# Antibody recognition of an acyl carrier protein

The target was an acyl carrier protein from Actinomycetes: MTDATTGTDTVTQTITDFIRQRCLDGDPKGELKPDTPLLAWGVLNSLNTVLLLNHIHDELGVTVPPSRINARDLKNVRAIASAVRAVAAETGS

The starting antibody Fv, with heavy (HC) and light (LC) chains each numbered sequentially, was: VH: QVQLKQSGPGLVQPSQSLSITCTVSGFSLTSYAVHWVRQSPGKGLEWLGVIWSGGNTQYNTPFTSRLSINKDNSKSQVFFKMNSLQSNDTAIYYCARRDKRFNGALGYWGQGTLVTVSA VL: DILLTQSPVILSVSPGERVSFSCRASQSVSNNLHWYQQRTNGSPRLLIKYVSELADGIPSRFSGSGSGTDFTLSINSVESEDIADYYCQQSDELPFTFGAGTKLELK

Modelled complex:
Amino acid sequence: MTDATTGTDTVTQTITDFIRQRCLDGDPKGELKPDTPLLAWGVLNSLNTVLLLNHIHDELGVTVPPSRINARDLKNVRAIASAVRAVAAETGS
Amino acid sequence: QVQLKQSGPGLVQPSQSLSITCTVSGFSLTSYAVHWVRQSPGKGLEWLGVIWSGGNTQYNTPFTSRLSINKDNSKSQVFFKMNSLQSNDTAIYYCARRDKRFNGALGYWGQGTLVTVSA
Amino acid sequence: DILLTQSPVILSVSPGERVSFSCRASQSVSNNLHWYQQRTNGSPRLLIKYVSELADGIPSRFSGSGSGTDFTLSINSVESEDIADYYCQQSDELPFTFGAGTKLELK
Repeated sequence: MTDATTGTDTVTQTITDFIRQRCLDGDPKGELKPDTPLLAWGVLNSLNTVLLLNHIHDELGVTVPPSRINARDLKNVRAIASAVRAVAAETGS
Repeated sequence: QVQLKQSGPGLVQPSQSLSITCTVSGFSLTSYAVHWVRQSPGKGLEWLGVIWSGGNTQYNTPFTSRLSINKDNSKSQVFFKMNSLQSNDTAIYYCARRDKRFNGALGYWGQGTLVTVSA
Repeated sequence: DILLTQSPVILSVSPGERVSFSCRASQSVSNNLHWYQQRTNGSPRLLIKYVSELADGIPSRFSGSGSGTDFTLSINSVESEDIADYYCQQSDELPFTFGAGTKLELK
């Protein structure tokens, strides 16, 4: 859920934190950016993508079906966040 | 000191297989991916594929049916095999390690293996 | 696949001159663009990573600039050891792709 008092993007932060800790050994130099190529650099693979989607469900209450997400959606944090927001908007019915 | 040393040059008959061993030192294959790139007069520098630190591979689409990359982490060796070679497969073949654990720049290259496919 | 177009094919310059190499991508590659030098009979050598970051051991006469689709490598004062082919490479998507190269030669 986005914190209205700061305008901080909670979706992006949740994804970023997971990738830093689970995929990049904590990212101690802060090198992960919203446009870092996650697939091309081998940061994401099939296993840790499943773990990411589970994390998104647990932290944000958004269930992203694997059939709903493709390589373009997984390209970088920005793309993943957009896909998550799209799913969240659809599940309000 | 990071080094990638490739097995020697090859003359290959058409339709036969190419095998190159890349022996690495100064880093662990469990920590770094190894990429394969070839250089030919017709297509220049061409990315062929990668073996990730966890052992999974990805290949450039034209090569998926005939390229196999494997490794032995304990021997620090990566094995490149390509089947069904033709004359346009004549090239210098390189193994390369990326510059850091998690980036896309290729910072360390083997010396190259010249492969000539006879006509 | 992302096409990288390098121009010109050949640069002929005198020692001490400034020279620039162009690389254009068929789609945005953000800052995931790298430059390599290859001397005759040598392997590619990483010069510049992420558009403008010098790789270890690379002299400060080399620099890079650009973003998105248009990128430039510059040598501010060419030396004889800089005679080589120069290639750009994108790492924004697999397959990684390379430009066709620009040959630097001295007059």

All structures and binding outcomes here were predicted by a model, and none was measured experimentally.

## The acidic patches

The first variant combined HC R101N and LC S30N, replacing a salt bridge to target Asp25 and a hydrogen bond to target Asp35. Predicted binding was essentially unchanged, so the starting design remained the current lead. HC Asn101 grazed target Lys29 and Glu31, and LC Asn30 rested against target Asp35. A new salt bridge from HC Arg98 to target Glu31 may have offset the losses.

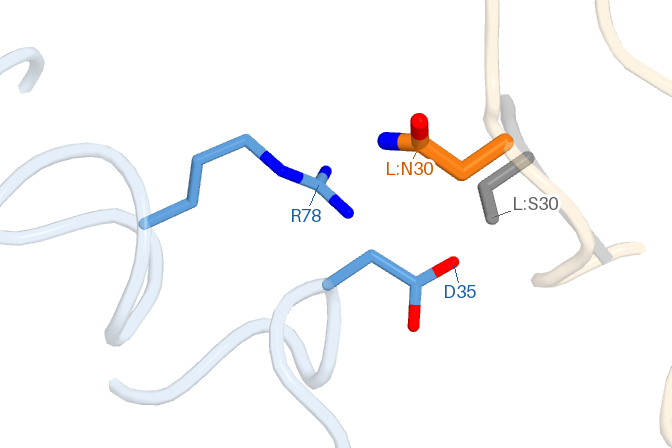
LC S30N is shown near target Asp35 and Arg78, with the old side chain gray, the new one orange and target residues blue. The close-ups each come from a single predicted structure, whose polar contacts are dashed; the description keeps to bonds found in a majority of the models.

## Around target Trp41

HC W52M and HC G104I replaced a tryptophan lying against target Trp41 and Gly42 and a glycine that just reached Trp41. This variant was predicted to bind far more weakly. It could not be placed reliably on the target, leaving each substitution's role unclear.

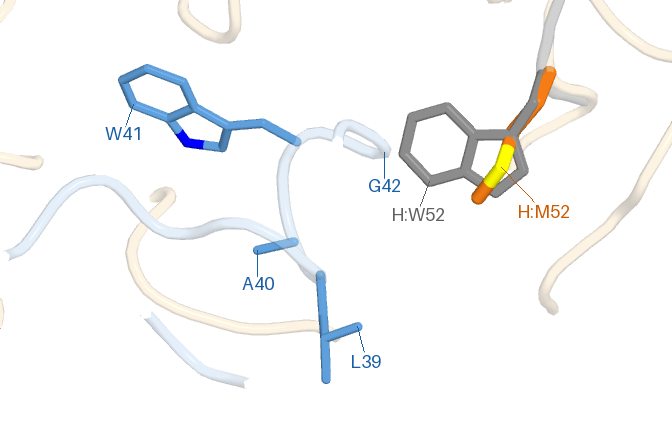
HC W52M is overlaid on the earlier pose beside target Trp41 and Gly42.

HC W52L changed the same tryptophan, while LC N32T replaced an asparagine touching target Pro37. Predicted binding was reduced. LC Thr32 met both target Pro37 and Trp41, but HC Leu52 kept only target Gly42. Losing the contact between the two tryptophans was a plausible cause, although the pairing left this uncertain.

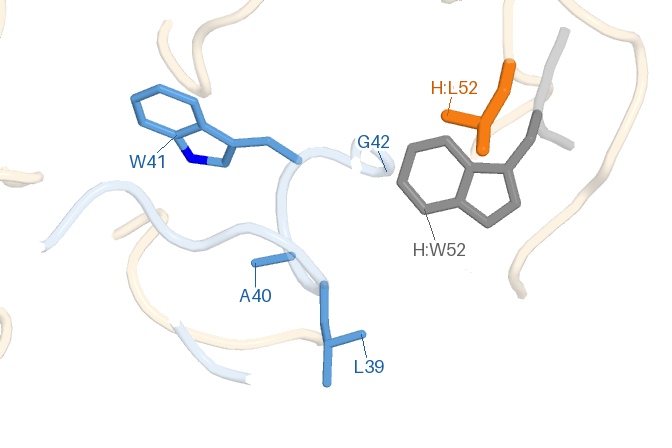
HC W52L is shown with target Leu39 through Gly42.

HC G104K, at the glycine beside target Trp41, came with LC L94W, at a leucine resting on target Ala40. A large predicted loss followed, and no dependable binding arrangement emerged. Either larger side chain could have crowded the interface.

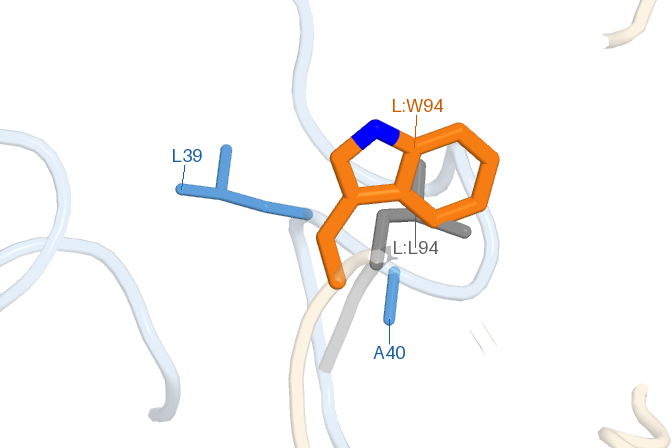
LC L94W is overlaid on the earlier pose near target Leu39 and Ala40.

HC F102G removed a ring that contacted target Leu24, and HC G104L added a side chain beside target Trp41. The pair was predicted to impair binding severely. The modelled complex was too uncertain to distinguish lost packing from added bulk.

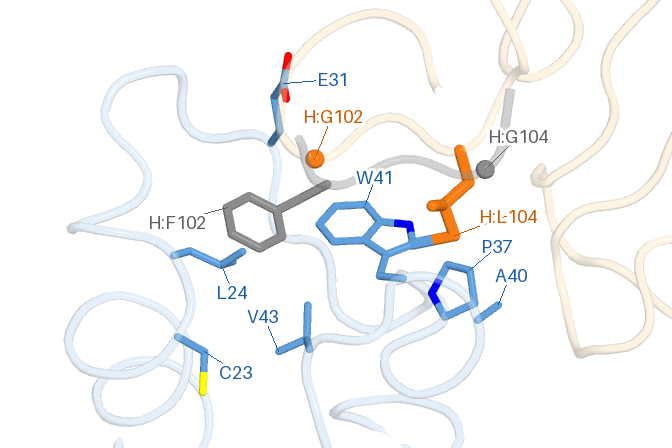
HC F102G and G104L are shown with target residues including Leu24, Trp41 and Val43.

HC G54D altered a glycine with no consistent target contact, and HC N103S shortened an asparagine lying against target Trp41. Predicted binding improved, and this variant became the current lead. HC Asp54 only brushed target Asn45, and HC Ser103 only brushed target Trp41. However, HC Lys100, previously near the like-charged target Lys29, gained a salt bridge to target Glu31. A small loop adjustment may have allowed this pairing, but neither substitution could be credited alone.

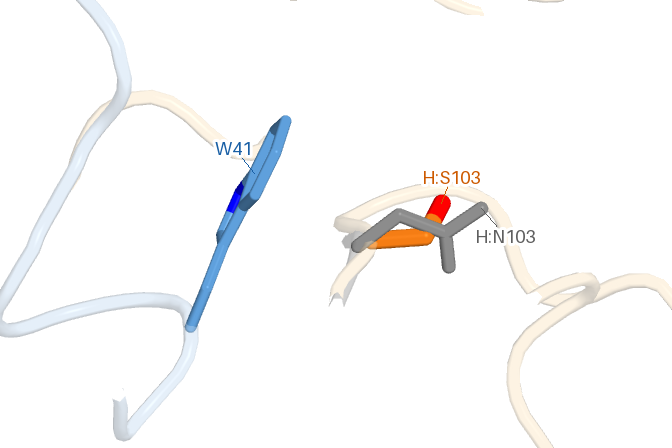
HC N103S is shown beside target Trp41.

On this background, HC W52F reduced the ring that met target Trp41 and Gly42, and HC K100G removed the lysine paired with target Glu31. Predicted binding was much weaker. HC Phe52 retained only target Gly42, HC Gly100 made no lasting contact, and LC Ser91 lost a hydrogen bond to target Trp41. A new hydrogen bond from HC Asp54 to target Asn45 apparently could not compensate.

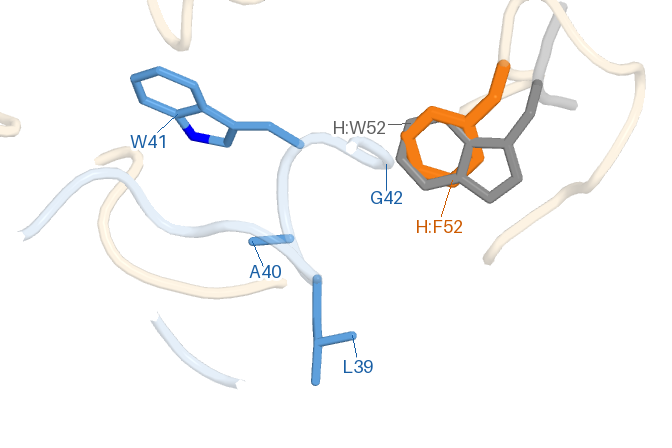
HC W52F is shown near target Trp41 and Gly42.

HC G104P replaced the glycine bordering target Trp41, and LC S30D replaced the serine hydrogen-bonded to target Asp35. The result was a large predicted loss. HC Pro104 pressed against target Trp41, LC Asp30 lay against the like-charged target Asp35, and the HC Lys100 salt bridge was among the contacts lost. Both charge repulsion and a constrained loop could have contributed.

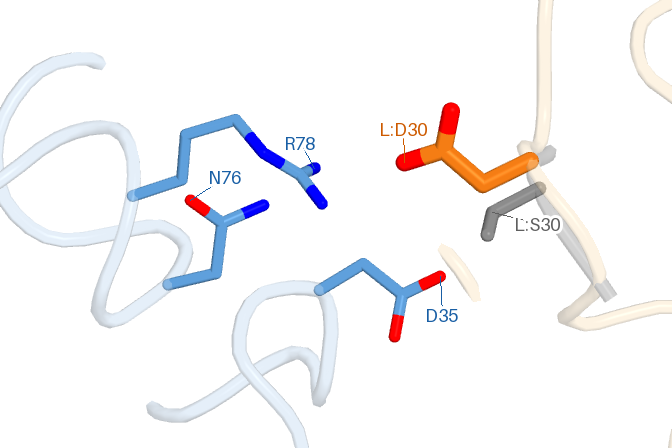
LC S30D is shown with target Asp35, Asn76 and Arg78.

HC W52F was then made alone, at the tryptophan spanning target Trp41 and Gly42. The variant was predicted to bind more weakly. HC Phe52 again missed target Trp41, and LC Ser91 again lost a hydrogen bond, although HC Arg98 gained contacts. The larger indole probably helped seat the target's ring. Because the loss had been greater with HC K100G included, the lysine also appeared to matter.

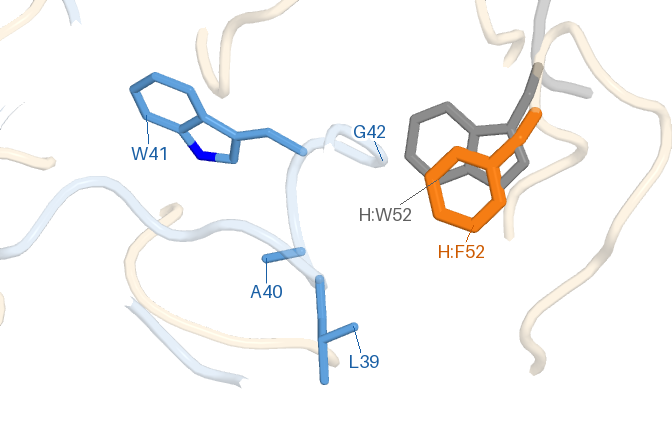
HC W52F is shown alongside target Leu39, Ala40, Trp41 and Gly42.

## The third loop of each chain

HC R101H replaced the arginine paired with target Asp25, and HC S103V replaced a serine grazing target Trp41. Predicted binding was sharply reduced. HC His101 contacted target Lys29 and hydrogen-bonded to target Glu31, while HC Val103 made little contact. HC Lys100 lost its salt bridge, and HC Arg98 lost its hydrogen bond to the target Trp41 backbone. Since an earlier variant had tolerated losing HC Arg101, competition from histidine for target Glu31 or loop strain from the branched valine seemed likelier causes.

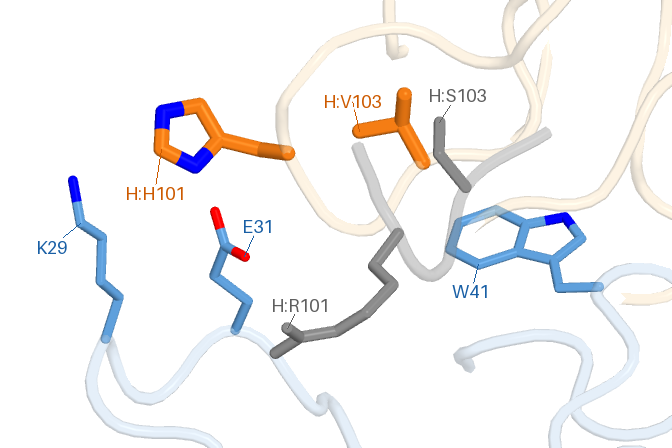
HC R101H and S103V are shown near target Lys29, Glu31 and Trp41, with the old binder overlaid on the new pose.

LC S91G changed a serine that hydrogen-bonded to target Trp41 through both backbone and side chain. It was predicted to impair binding. Glycine kept only the backbone bond, and LC Glu93 no longer packed against target Lys75. The hydroxyl therefore seemed to help hold the light chain in place.

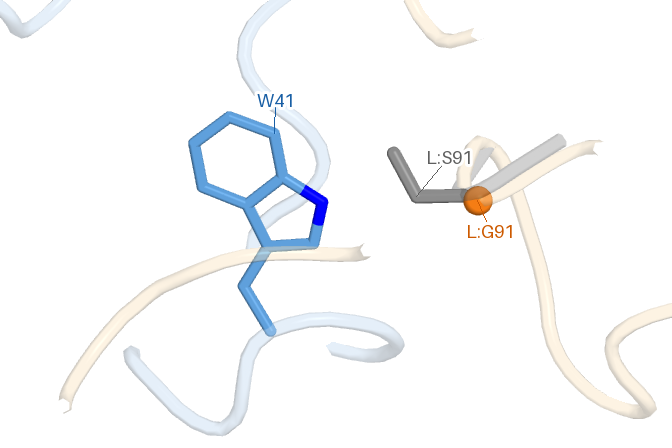
LC S91G is shown next to target Trp41.

HC F102G removed the ring now resting on target Leu24 and Val43, and HC S103D replaced the serine skimming target Trp41. Predicted binding was far weaker. Both new residues scarcely reached target Trp41, and the HC Lys100 salt bridge disappeared. Lost hydrophobic packing, a looser loop or added negative charge near an acidic surface could each have been responsible.

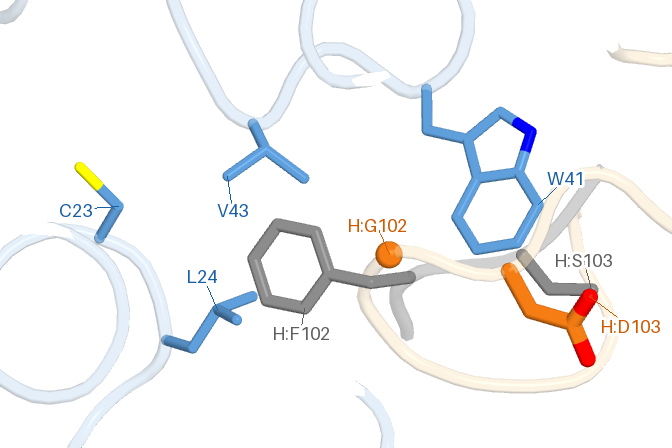
HC F102G and S103D are shown with target Cys23, Leu24, Trp41 and Val43.

## The surface from target Glu31 to Trp41

HC K100P and LC S30Q replaced the polar partners of target Glu31 and Asp35, respectively. A predicted loss resulted. Proline and glutamine still touched those acids, but without the salt bridge or hydrogen bond, suggesting that simple contact was a poor substitute for at least one of them.

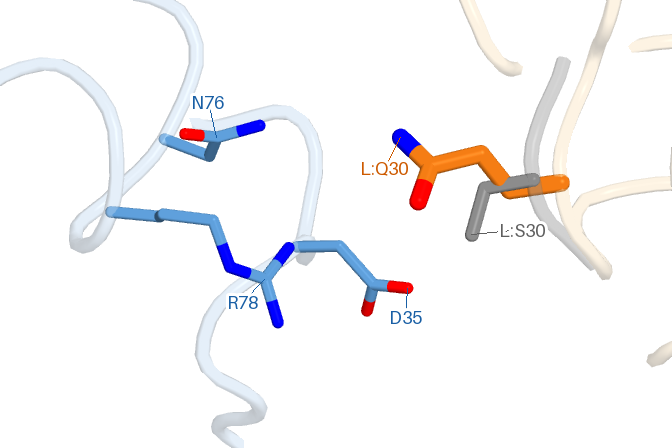
LC S30Q is shown near target Asp35, Asn76 and Arg78.

LC N32S shortened the asparagine lying against target Pro37. Predicted binding stayed about the same, and the current lead was kept. Serine made only glancing contact with target Pro37 and Trp41, implying that the asparagine's packing had contributed little.

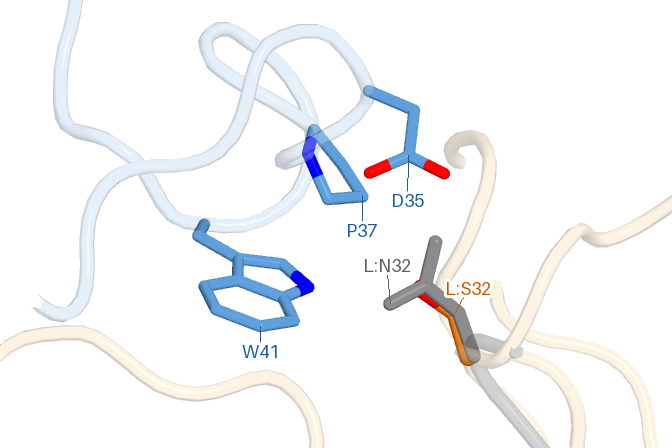
LC N32S is shown with target Asp35, Pro37 and Trp41.

HC G104R put a long, positive side chain on the glycine at the edge of target Trp41. The variant was predicted to bind much more weakly and had no reliable placement. This lone substitution suggested that the position lacked room or needed a backbone shape favored by glycine.

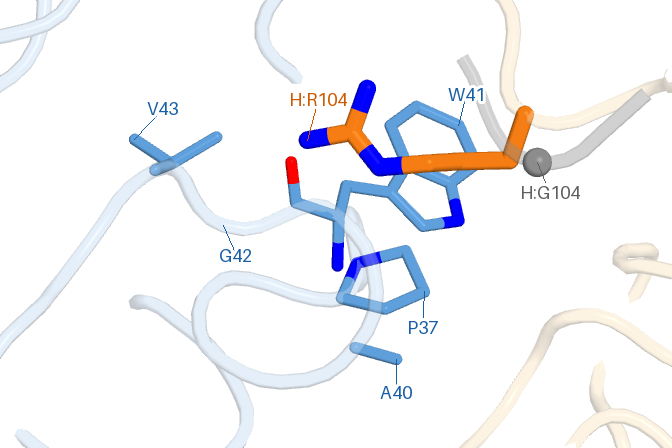
HC G104R is overlaid on the earlier pose near target Pro37, Trp41 and Val43.

LC N32F exchanged the asparagine on target Pro37 for an aromatic residue. This variant was predicted to bind more tightly and became the current lead. LC Phe32 lay across target Asp35, Pro37 and Trp41. Aromatic rings pack well against proline and tryptophan, so phenylalanine probably covered a surface that the smaller polar residues had left underused.

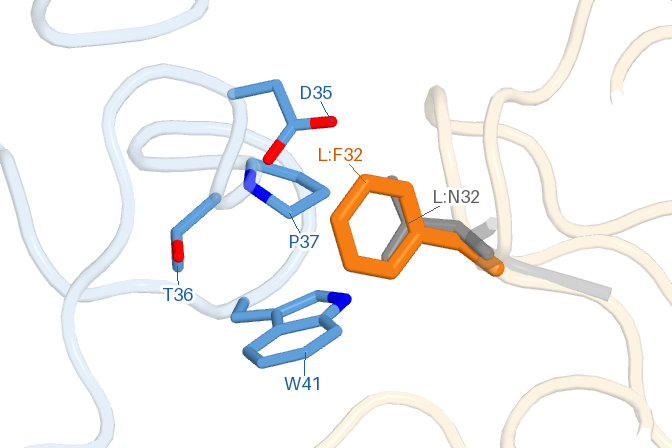
LC N32F is shown with target Asp35, Thr36, Pro37 and Trp41.

HC G104E gave a negative side chain to the glycine that lightly touched target Trp41. Predicted binding was greatly reduced, and no trustworthy arrangement was found. With both charges disfavored, size or backbone geometry was the likelier constraint.

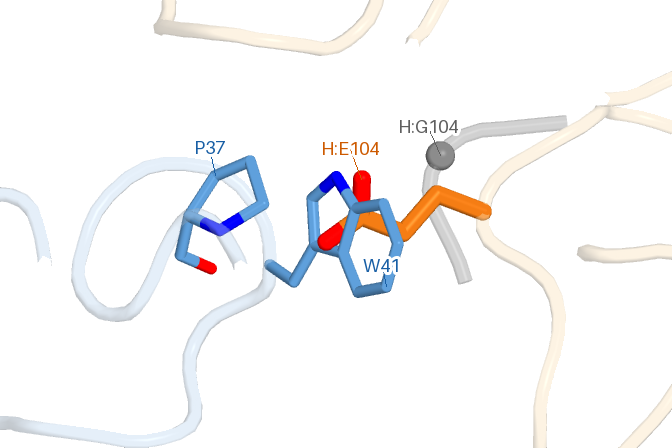
HC G104E is overlaid on the earlier pose beside target Pro37 and Trp41.

## The whole interface

The best design carried HC G54D, HC N103S and LC N32F. Its interface was modelled with confidence, and it was predicted to bind far more tightly than the starting design.

Its sequence was: VH: QVQLKQSGPGLVQPSQSLSITCTVSGFSLTSYAVHWVRQSPGKGLEWLGVIWSDGNTQYNTPFTSRLSINKDNSKSQVFFKMNSLQSNDTAIYYCARRDKRFSGALGYWGQGTLVTVSA VL: DILLTQSPVILSVSPGERVSFSCRASQSVSNFLHWYQQRTNGSPRLLIKYVSELADGIPSRFSGSGSGTDFTLSINSVESEDIADYYCQQSDELPFTFGAGTKLELK

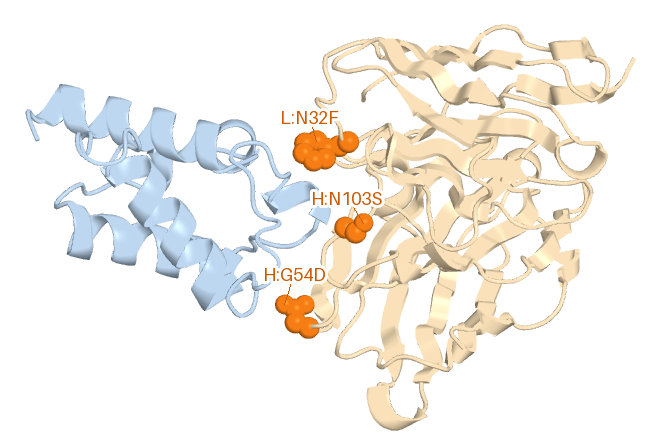
The final complex is shown with the target pale blue, the binder pale orange and the substituted side chains as orange spheres.

The predictions favored enclosing target Trp41 with a tryptophan at HC 52, an aromatic ring at LC 32 and a small hydroxyl side chain at LC 91. HC Arg98 and LC Tyr50 also contacted that residue but were never varied. Nearby, HC Phe102 and LC Leu94 supplied hydrophobic packing, although neither was changed alone.

Around this core, the favored design paired HC Lys100 with target Glu31, LC Ser30 with target Asp35, and the untested LC Asp92 and Glu93 with target Lys75. The salt bridge from HC Arg101 to target Asp25 appeared more replaceable. HC Asp54 and Ser103 were favored as a pair.

The predictions argued against shrinking HC Trp52, removing the LC Ser91 hydroxyl and, less certainly, placing an acid beside target Asp35. Most consistently, they favored glycine at HC 104, where every variant carrying another residue suffered a large predicted loss.